The target was a bacterial transcription regulator, a PadR N-terminal domain-containing protein.

Target sequence: MNGITEMLKGVLEGMILEIINQHETYGYEITNNLQKYGFEDIVEGTVYTVLLRLEKKNLVVVTKKKSSVGPMRKFYSLNEAGKQELELFWQRWAFISGQIDKLKESKNDER

Starting minibinder sequence: HLSREARALFRRMVRENPRAFGSVDELLDALRRGQSPFAFQAVQDYADQLAEERGEDEAEDEALRLFEAIRGYSAILKALAAQ

Predicted starting complex, target first:
């Protein structure tokens, strides 16, 4: 079991919100982006489950667009609630990572 | 060897949603060519149709089973190509 994957519990939703916020995107592209950033154990079913949860929480706008070569594709963008949830995610991350850094650096504190 | 459950699921998926999937052979050919974008979208489209017919919880369960079946099928194809 990959230790990084276990640490992703609770942060994957925020990571996907960030990807969607950067540009309108779709499920396969989100999966590819996560894997390109080194999260190779994240698979399509996991991304699908998060996207379904974002829809249920009303954090995203879903637009179906016609493709020239296939069926319509679901595209995702953030609504205002989704943008606020993403901002909260980064605040929580900053707090957690900042406190962990302070804990790691405590033996070097000259005070 | 292909999973019998996976083949049965693919056949049912195409049979119940002919507009989303032209045929089982077309879906299998797309998977063999590594065209994963069609697989993700196809499962989403099928799940949306199933949700209208049988409810959202059942549709999500079927979507996850199909994603797992597609992963299993892709792994088998990759193993066969390495021989």
């Amino acid at each position: 079991m990959n230790g990084i994957t276990e640490m992703l519990k609770g942060v994957l939703e925020g990571m996907i919100l960030e990807i969607i916020n950067q540009h309108e995107t779709y499920g396969y592209e989100i999966t590819n982006n996560l894997q390109k950033y080194g999260f190779e154990d994240i698979v399509e079913g996991t991304v699908y489950t998060v996207l379904l949860r974002l829809e249920k929480k009303n954090l995203v706008v879903v637009t179906k667009k016609k493709s020239s070569v296939g069926p319509m594709r679901k595209f995702y963008s953030l609504n205002e609630a989704g943008k606020q949830e993403l901002e909260l995610f980064w605040q929580r991350w900053a707090f957690i990572s900042g406190q962990i850094d302070k804990l790691k650096e405590s033996k070097n504190d000259e005070r | 060897h292909l999973s019998r459950e996976a083949r049965a699921l693919f056949r049912r998926m195409v049979r119940e949603n002919p507009r989303a999937f032209g045929s089982v052979d077309e879906l299998l050919d797309a998977l063999r060519r590594g065209q994963s974008p069609f697989a993700f979208q196809a499962v989403q489209d099928y799940a949306d149709q199933l949700a209208e017919e049988r409810g959202e919880d059942e549709a999500e369960d079927e979507a996850l089973r199909l994603f797992e079946a597609i992963r299993g099928y892709s792994a088998i194809l990759k193993a066969l190509a390495a021989q």

Every structure and binding outcome described here was predicted by computation, not measured.

## Round 1: F40Q and A63I

In the starting binder, Phe40 on helix 3 packed against target Gly27, Tyr28, Glu44 and Tyr48, while Ala63 on helix 4 touched that same Tyr48. The variant was far inferior by the score and could not be placed reliably on the target. Losing the ring or crowding the tyrosine could each have been responsible.

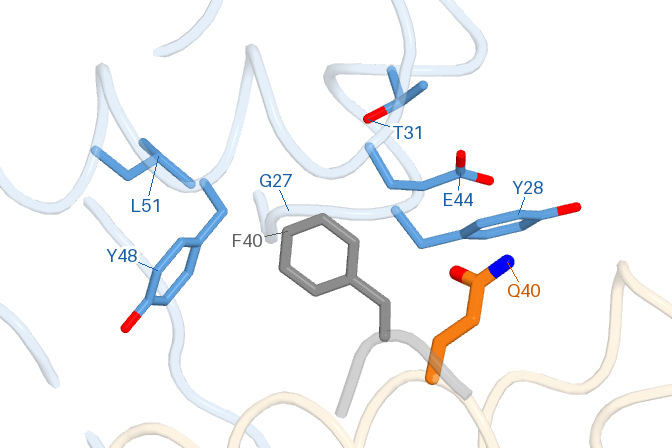
F40Q laid onto the earlier pose, with the old side chain gray, the new one orange, and target residues including Tyr28, Glu44 and Tyr48 blue. Here and below, any dashes link polar atoms that lie close in one sampled model; the discussion ignores those that don't recur across predictions.

## Round 2: S36Y and Q41V

On binder helix 3, Ser36 grazed target Tyr28 and Glu44, while Gln41 touched target Arg73 and hydrogen-bonded to the backbone of Met72 and Lys74. The edits were predicted to be beneficial, and both entered the baseline.

Tyr36 now rested on target Tyr28, Val41 met Pro71 and Arg73, and binder Ala20 also reached Pro71. The added packing may have outweighed the lost hydrogen bonds and reduced contact with target Tyr48, though neither edit could be credited alone.

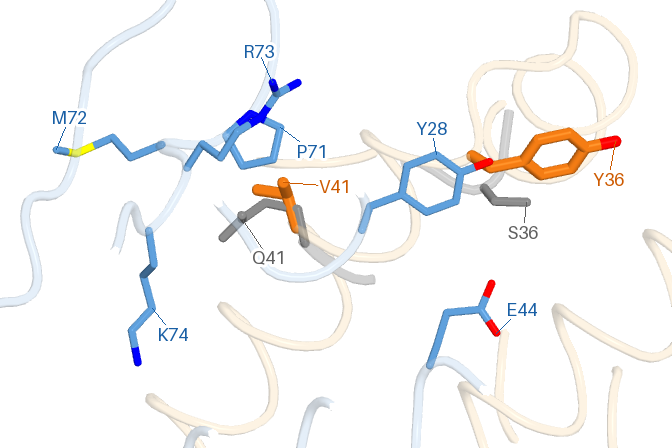
S36Y and Q41V with target Tyr28, Glu44 and Pro71 through Lys74.

## Round 3: F40K and F67V

Binder Phe40 lay against target Gly27, Tyr28 and Glu44, and Phe67 on helix 4 covered target Glu44, Gly45 and Tyr48. The modelled interaction got much weaker, with no dependable pose. Flat rings can lie close over the backbone exposed at glycines, a fit that lysine and valine probably could not reproduce.

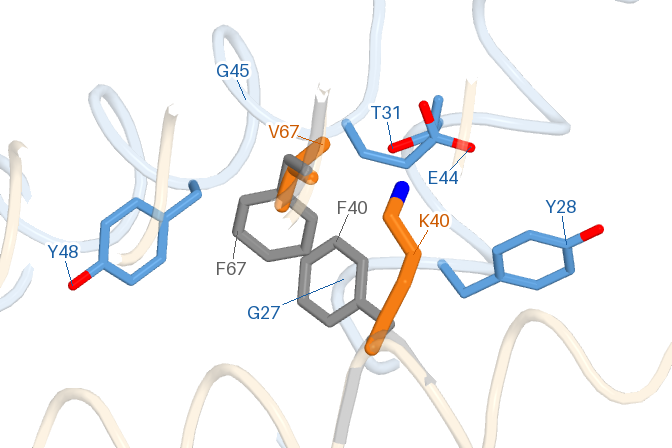
F40K and F67V laid onto the earlier pose, near target Gly27, Tyr28, Gly45 and Tyr48.

## Round 4: F67D

This edit changed only binder Phe67, the ring over target Glu44, Gly45 and Tyr48. It was predicted to be strongly deleterious, and no convincing complex emerged. Aspartate likely both removed hydrophobic cover and put a negative charge beside the target's glutamate.

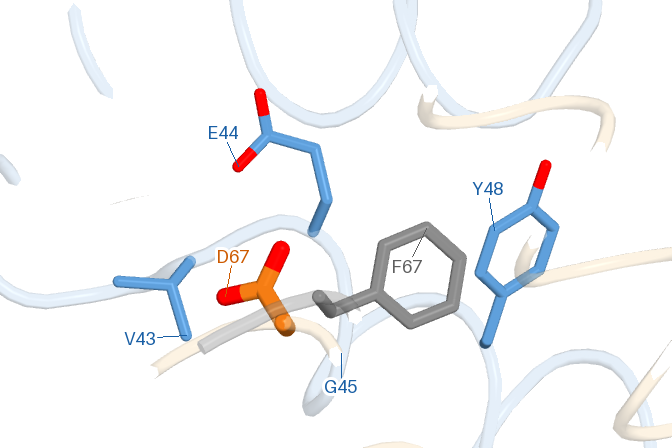
F67D with target Val43, Glu44, Gly45 and Tyr48.

## Round 5: Q44L

Gln44 on binder helix 3 touched target Lys74 and hydrogen-bonded to Tyr76. Leucine was far inferior by the score. It contacted target Tyr48 instead, and binder Asp48 gained a salt bridge to target Lys64. Neither apparently made up for the glutamine's hydrogen bond, which a hydrocarbon side chain cannot form.

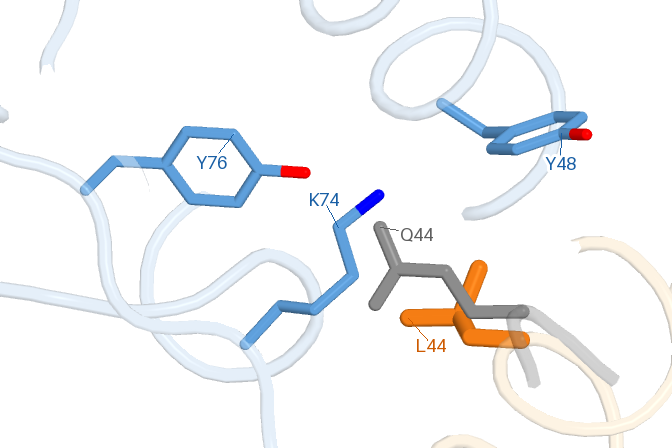
Q44L among target Tyr48, Lys74 and Tyr76.

## Round 6: N17Y and V41W

Asn17, in a binder loop, had no persistent target contact, while Val41 touched target Pro71 and Arg73. The modelled interaction got stronger, and both edits were carried forward.

Trp41 kept the valine's partners, added target Tyr26 and Phe75, and hydrogen-bonded to the Lys74 backbone. Binder Phe40 and Gln44 regained target Tyr48, and binder Ala42 met Pro71. Tyr17 made no lasting contact in this model, so the broad indole ring was the likelier contributor, although it was not tested alone.

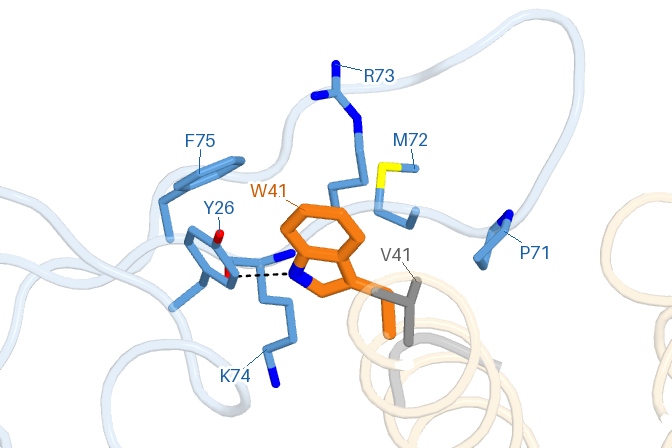
V41W with target Tyr26 and Pro71 through Phe75.

## Round 7: D45P and F67S

Asp45 on binder helix 3 touched target Pro71 and Met72, hydrogen-bonding to the latter's backbone, while Phe67 covered target Glu44, Gly45 and Tyr48. The pair was predicted to be deleterious.

The binder shifted, Pro45 made no steady contact, and Ser67 offered only a hydrogen bond to the target's Gly45 backbone. Proline may have distorted the helix, compounding the loss of the ring.

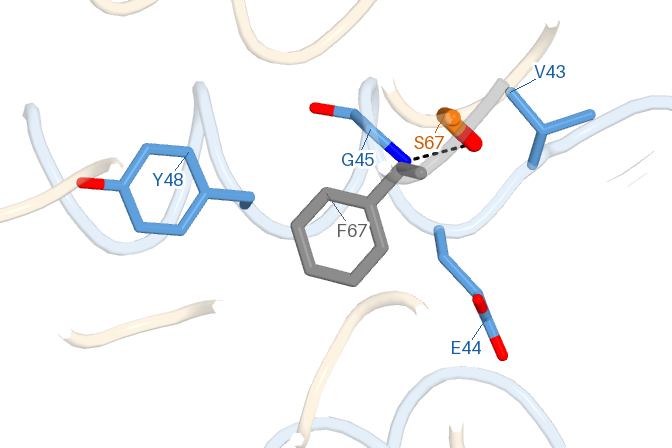
F67S beside target Glu44, Gly45 and Tyr48.

## Round 8: P37D

Pro37, near the start of binder helix 3, sat against target Tyr26 and Tyr28. Aspartate was far superior by the score and joined the baseline.

Asp37 touched only target Tyr28. Elsewhere, binder Arg19 reached target Gly70, and Gln44 let go of target Tyr48. These modest changes did not explain so large a gain; removing proline's backbone constraint may have let the helix settle better.

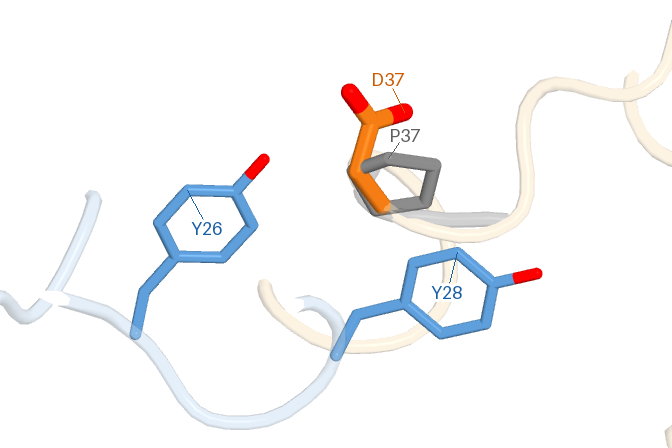
P37D next to target Tyr26 and Tyr28.

## Round 9: W41A and D45E

Binder Trp41 spanned target Tyr26, Pro71, Arg73 and Phe75, and Asp45 engaged target Pro71 and Met72. With these edits the modelled interaction got weaker.

Glu45 preserved the aspartate's contacts, whereas Ala41 kept only Pro71 and Arg73 and lost the hydrogen bond to target Lys74. That pointed to the missing indole as the main cost, despite new salt bridges elsewhere.

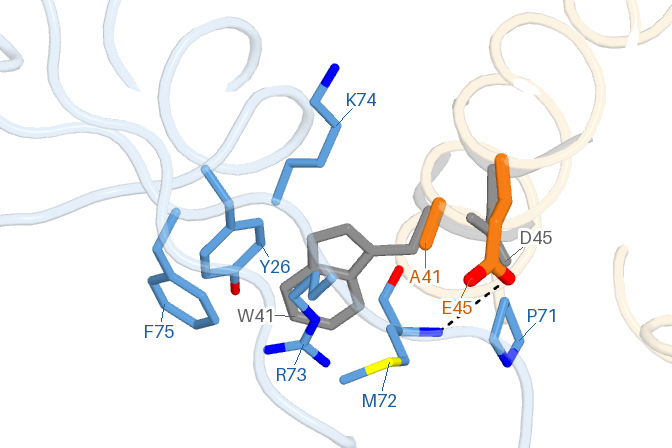
W41A and D45E with target Tyr26 and Pro71 through Phe75.

## Round 10: F38W and F40Y

On binder helix 3, Phe38 lay on the target loop at Gly70 and Pro71, and Phe40 met target Gly27, Tyr28, Glu44 and Tyr48. The pair was predicted to be neutral and was not kept.

Trp38 touched target Ser67, Pro71 and Arg73, and Tyr40 retained every partner but Tyr48. Binder Arg71 gained a salt bridge to target Glu44. Both sites seemed to tolerate another aromatic, although opposing effects could have cancelled.

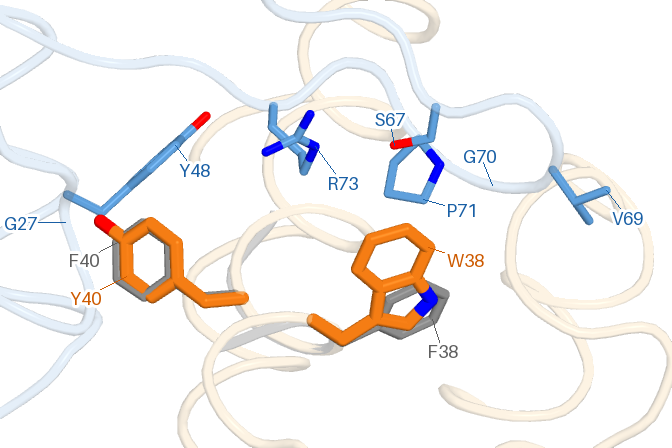
F38W and F40Y with target Gly27, Tyr48, Ser67, Pro71 and Arg73.

## Round 11: A20I and F40T

Ala20, in a binder loop, only brushed target Pro71, while Phe40 occupied its site between target Tyr28 and Tyr48. By the score, this variant was far inferior.

Ile20 did pack against Pro71, but binder Tyr17 and Phe38 lost that contact, and Thr40 scarcely reached target Tyr28 and Glu44. Threonine was probably too short to stand in for the ring.

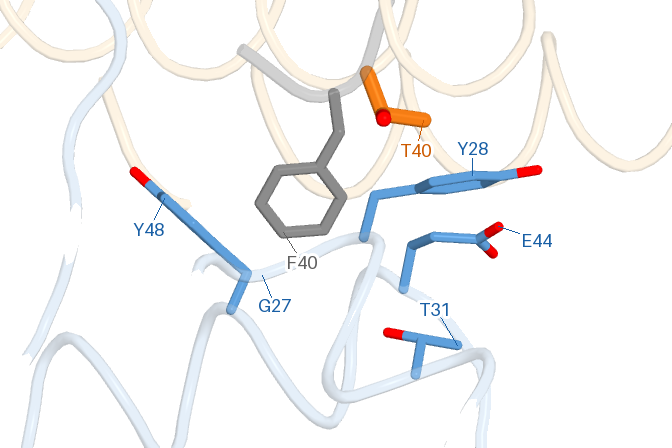
F40T with target Gly27, Tyr28, Glu44 and Tyr48.

## Round 12: Q44W and E60I

Binder Gln44 hydrogen-bonded to target Tyr76, while Glu60 on helix 4 hydrogen-bonded to target Thr49 and touched Leu52. The modelled interaction got much weaker.

Trp44 lay against target Gly27, Tyr48 and Leu51, and binder Phe40 lost Gly27. Ile60 kept only Leu52. Both hydrogen bonds were gone, suggesting that hydrophobic bulk was a poor trade for matched polar groups.

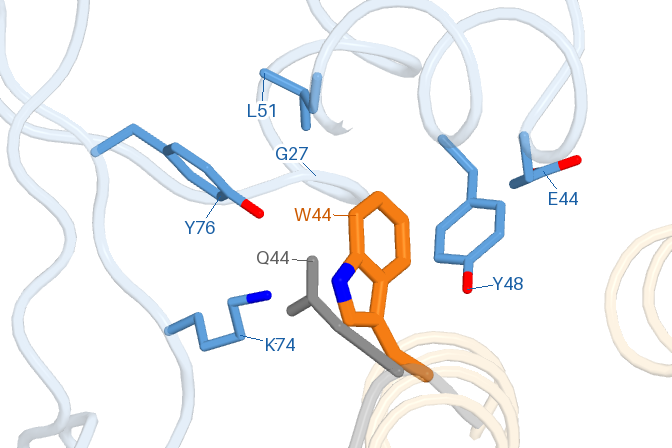
Q44W with target Gly27, Tyr48, Leu51 and Tyr76.

## Round 13: A47Y

Ala47 on binder helix 3 made only glancing contact with target Tyr48. Tyrosine was predicted to be strongly deleterious. It found no stable partner, the pose moved, and binder Tyr17, Arg19 and Asp45 lost contacts along the target's Gly70 to Met72 loop. The original arrangement probably had no room for the ring.

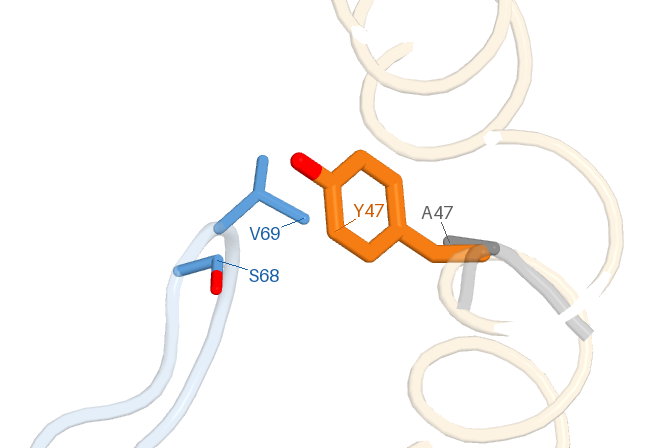
A47Y with the old binder laid onto the new pose, showing target Ser68 and Val69.

## Round 14: D45K and E60L

Binder Asp45 hydrogen-bonded to the target's Met72 backbone, and Glu60 to target Thr49. The variant was far inferior by the score, and its placement was uncertain. Leucine could not supply the glutamate's hydrogen bond, and lysine may have been repelled near target Arg73 and Lys74, but the two effects were not separated.

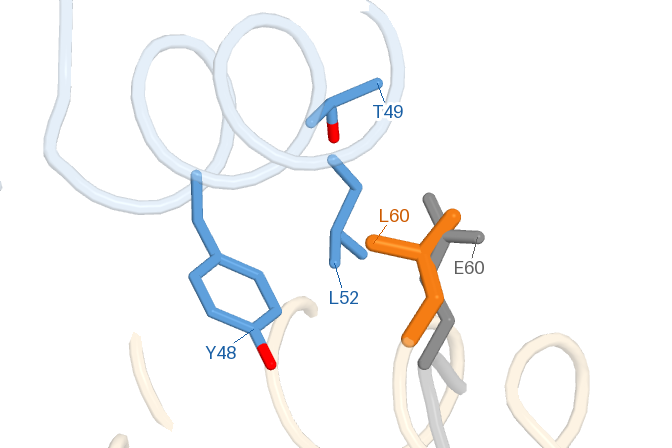
E60L near target Tyr48, Thr49 and Leu52.

## Round 15: R19S and W41E

Binder loop residue Arg19 touched target Gly70 and hydrogen-bonded to its backbone, while Trp41 covered target Tyr26, Pro71, Arg73 and Phe75. Together the edits were predicted to be deleterious.

Ser19 no longer held the target. Glu41 retained Arg73 and the hydrogen bond to the target's Lys74 backbone but lost the other packing. New salt bridges formed elsewhere, yet apparently could not replace the lost contact surface.

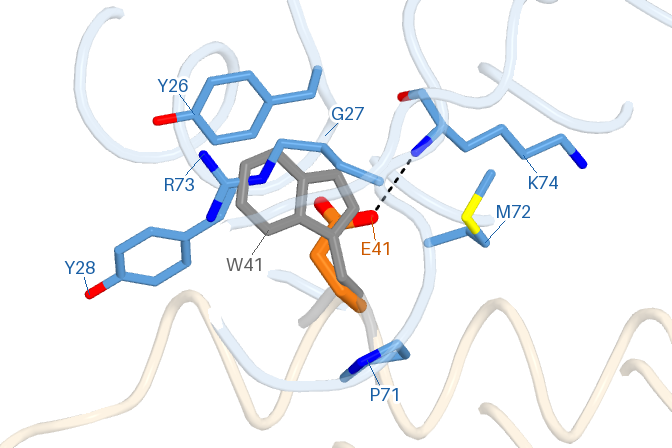
W41E with target Tyr26, Pro71, Arg73 and Lys74.

## Round 16: Y36L and R71V

Binder Tyr36 leaned on target Tyr28, and Arg71 on helix 4 touched target Val43. The modelled interaction got much weaker, leaving no trustworthy pose to inspect. Either the contact between aromatic rings or arginine's long reach might have mattered.

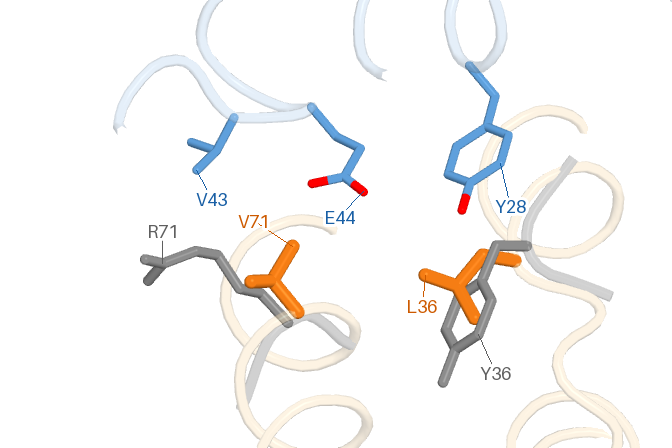
Y36L and R71V laid onto the earlier pose, with target Tyr28, Val43 and Glu44.

## Round 17: D37A

Binder Asp37 rested against target Tyr28. Alanine was predicted to be neutral, so the baseline kept aspartate. Ala37 made the same contact, suggesting that the gain in round 8 owed more to removing proline than to adding a charge.

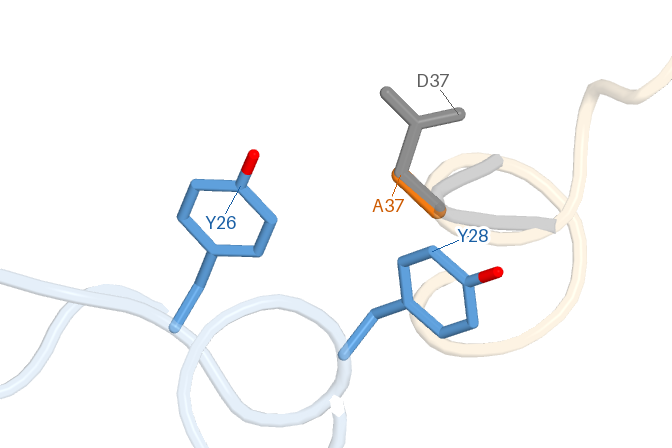
D37A next to target Tyr26 and Tyr28.

## Round 18: Y36H and D48A

On binder helix 3, Tyr36 contacted target Tyr28, and Asp48 formed a salt bridge with target Lys74. This pair was far inferior by the score.

Neither replacement kept a steady contact, and binder Trp41 lost its hydrogen bond to the Lys74 backbone. The helix had plausibly lost two separate supports, though their shares of the cost were unclear.

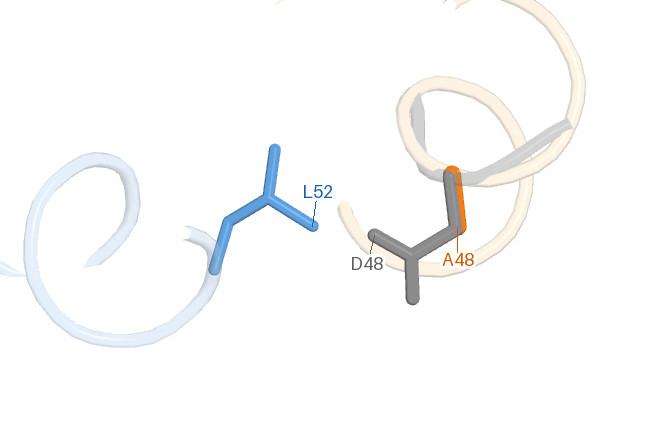
D48A with the old binder laid onto the new pose, showing target Leu52.

## Round 19: A47L and R71M

Binder Ala47 skimmed target Tyr48, and Arg71 lay against target Val43. The edits were predicted to be strongly deleterious.

Leu47 packed against Tyr48 and hydrogen-bonded to it through its own backbone, while Met71 moved to target Glu44. However, binder Phe40 lost Tyr48, and Tyr17 and Arg19 lost their packing on the target loop. As in round 13, bulk at position 47 may have disturbed more useful contacts, though losing the arginine could also have contributed.

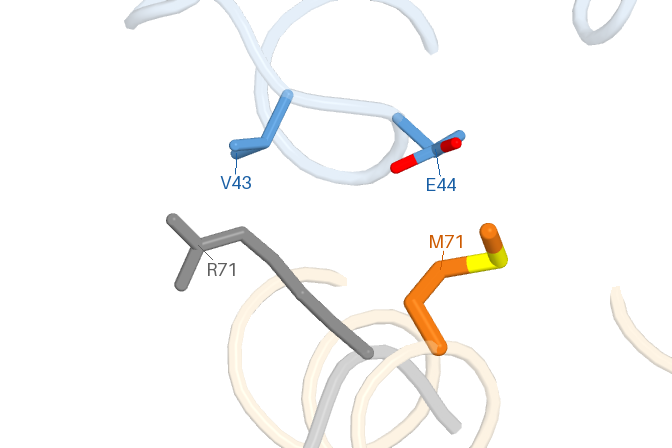
R71M beside target Val43 and Glu44.

## The best design and what the predictions favor

The best design came from round 8 and was far superior to the start by the score. It carried N17Y, S36Y, P37D and Q41W, the last by way of valine.

Final sequence: HLSREARALFRRMVREYPRAFGSVDELLDALRRGQYDFAFWAVQDYADQLAEERGEDEAEDEALRLFEAIRGYSAILKALAAQ

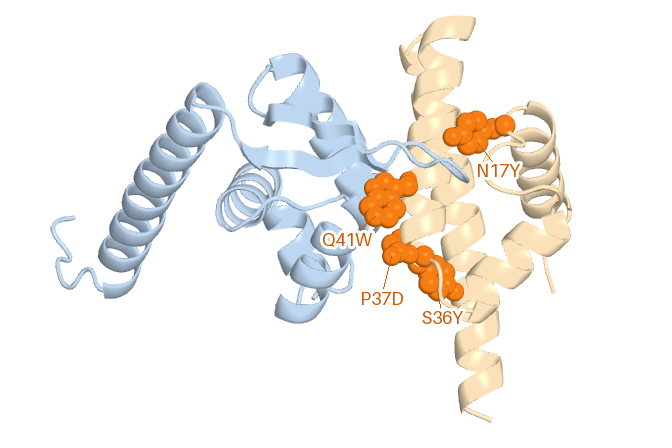
The final complex, with the target pale blue, the binder pale orange, and side chains that differ from the start as orange spheres.

The predictions favor an aromatic core on binder helices 3 and 4. Phe40 and Phe67 cover the target surface around Gly27, Glu44, Gly45 and Tyr48, Trp41 reaches target Tyr26, Pro71, Arg73 and Phe75, and Tyr36 meets target Tyr28. Tyrosine at 40 with tryptophan at 38 appears tolerable. Only Phe67 was tested alone, so the case for the other rings rests on paired edits.

Around that core, the models favor matched polar side chains: binder Gln44 for target Tyr76 and, less certainly, Asp48 for Lys74, Glu60 for Thr49, and an acidic residue at 45 for the Met72 backbone. Binder Arg19 and Arg71 also seem worth keeping, and position 37 accepts aspartate or alanine.

The predictions argue against proline at binder position 37, bulky residues at 47, small or charged replacements for the core rings, and hydrophobic substitutes for the hydrogen-bonding side chains at 44 and 60.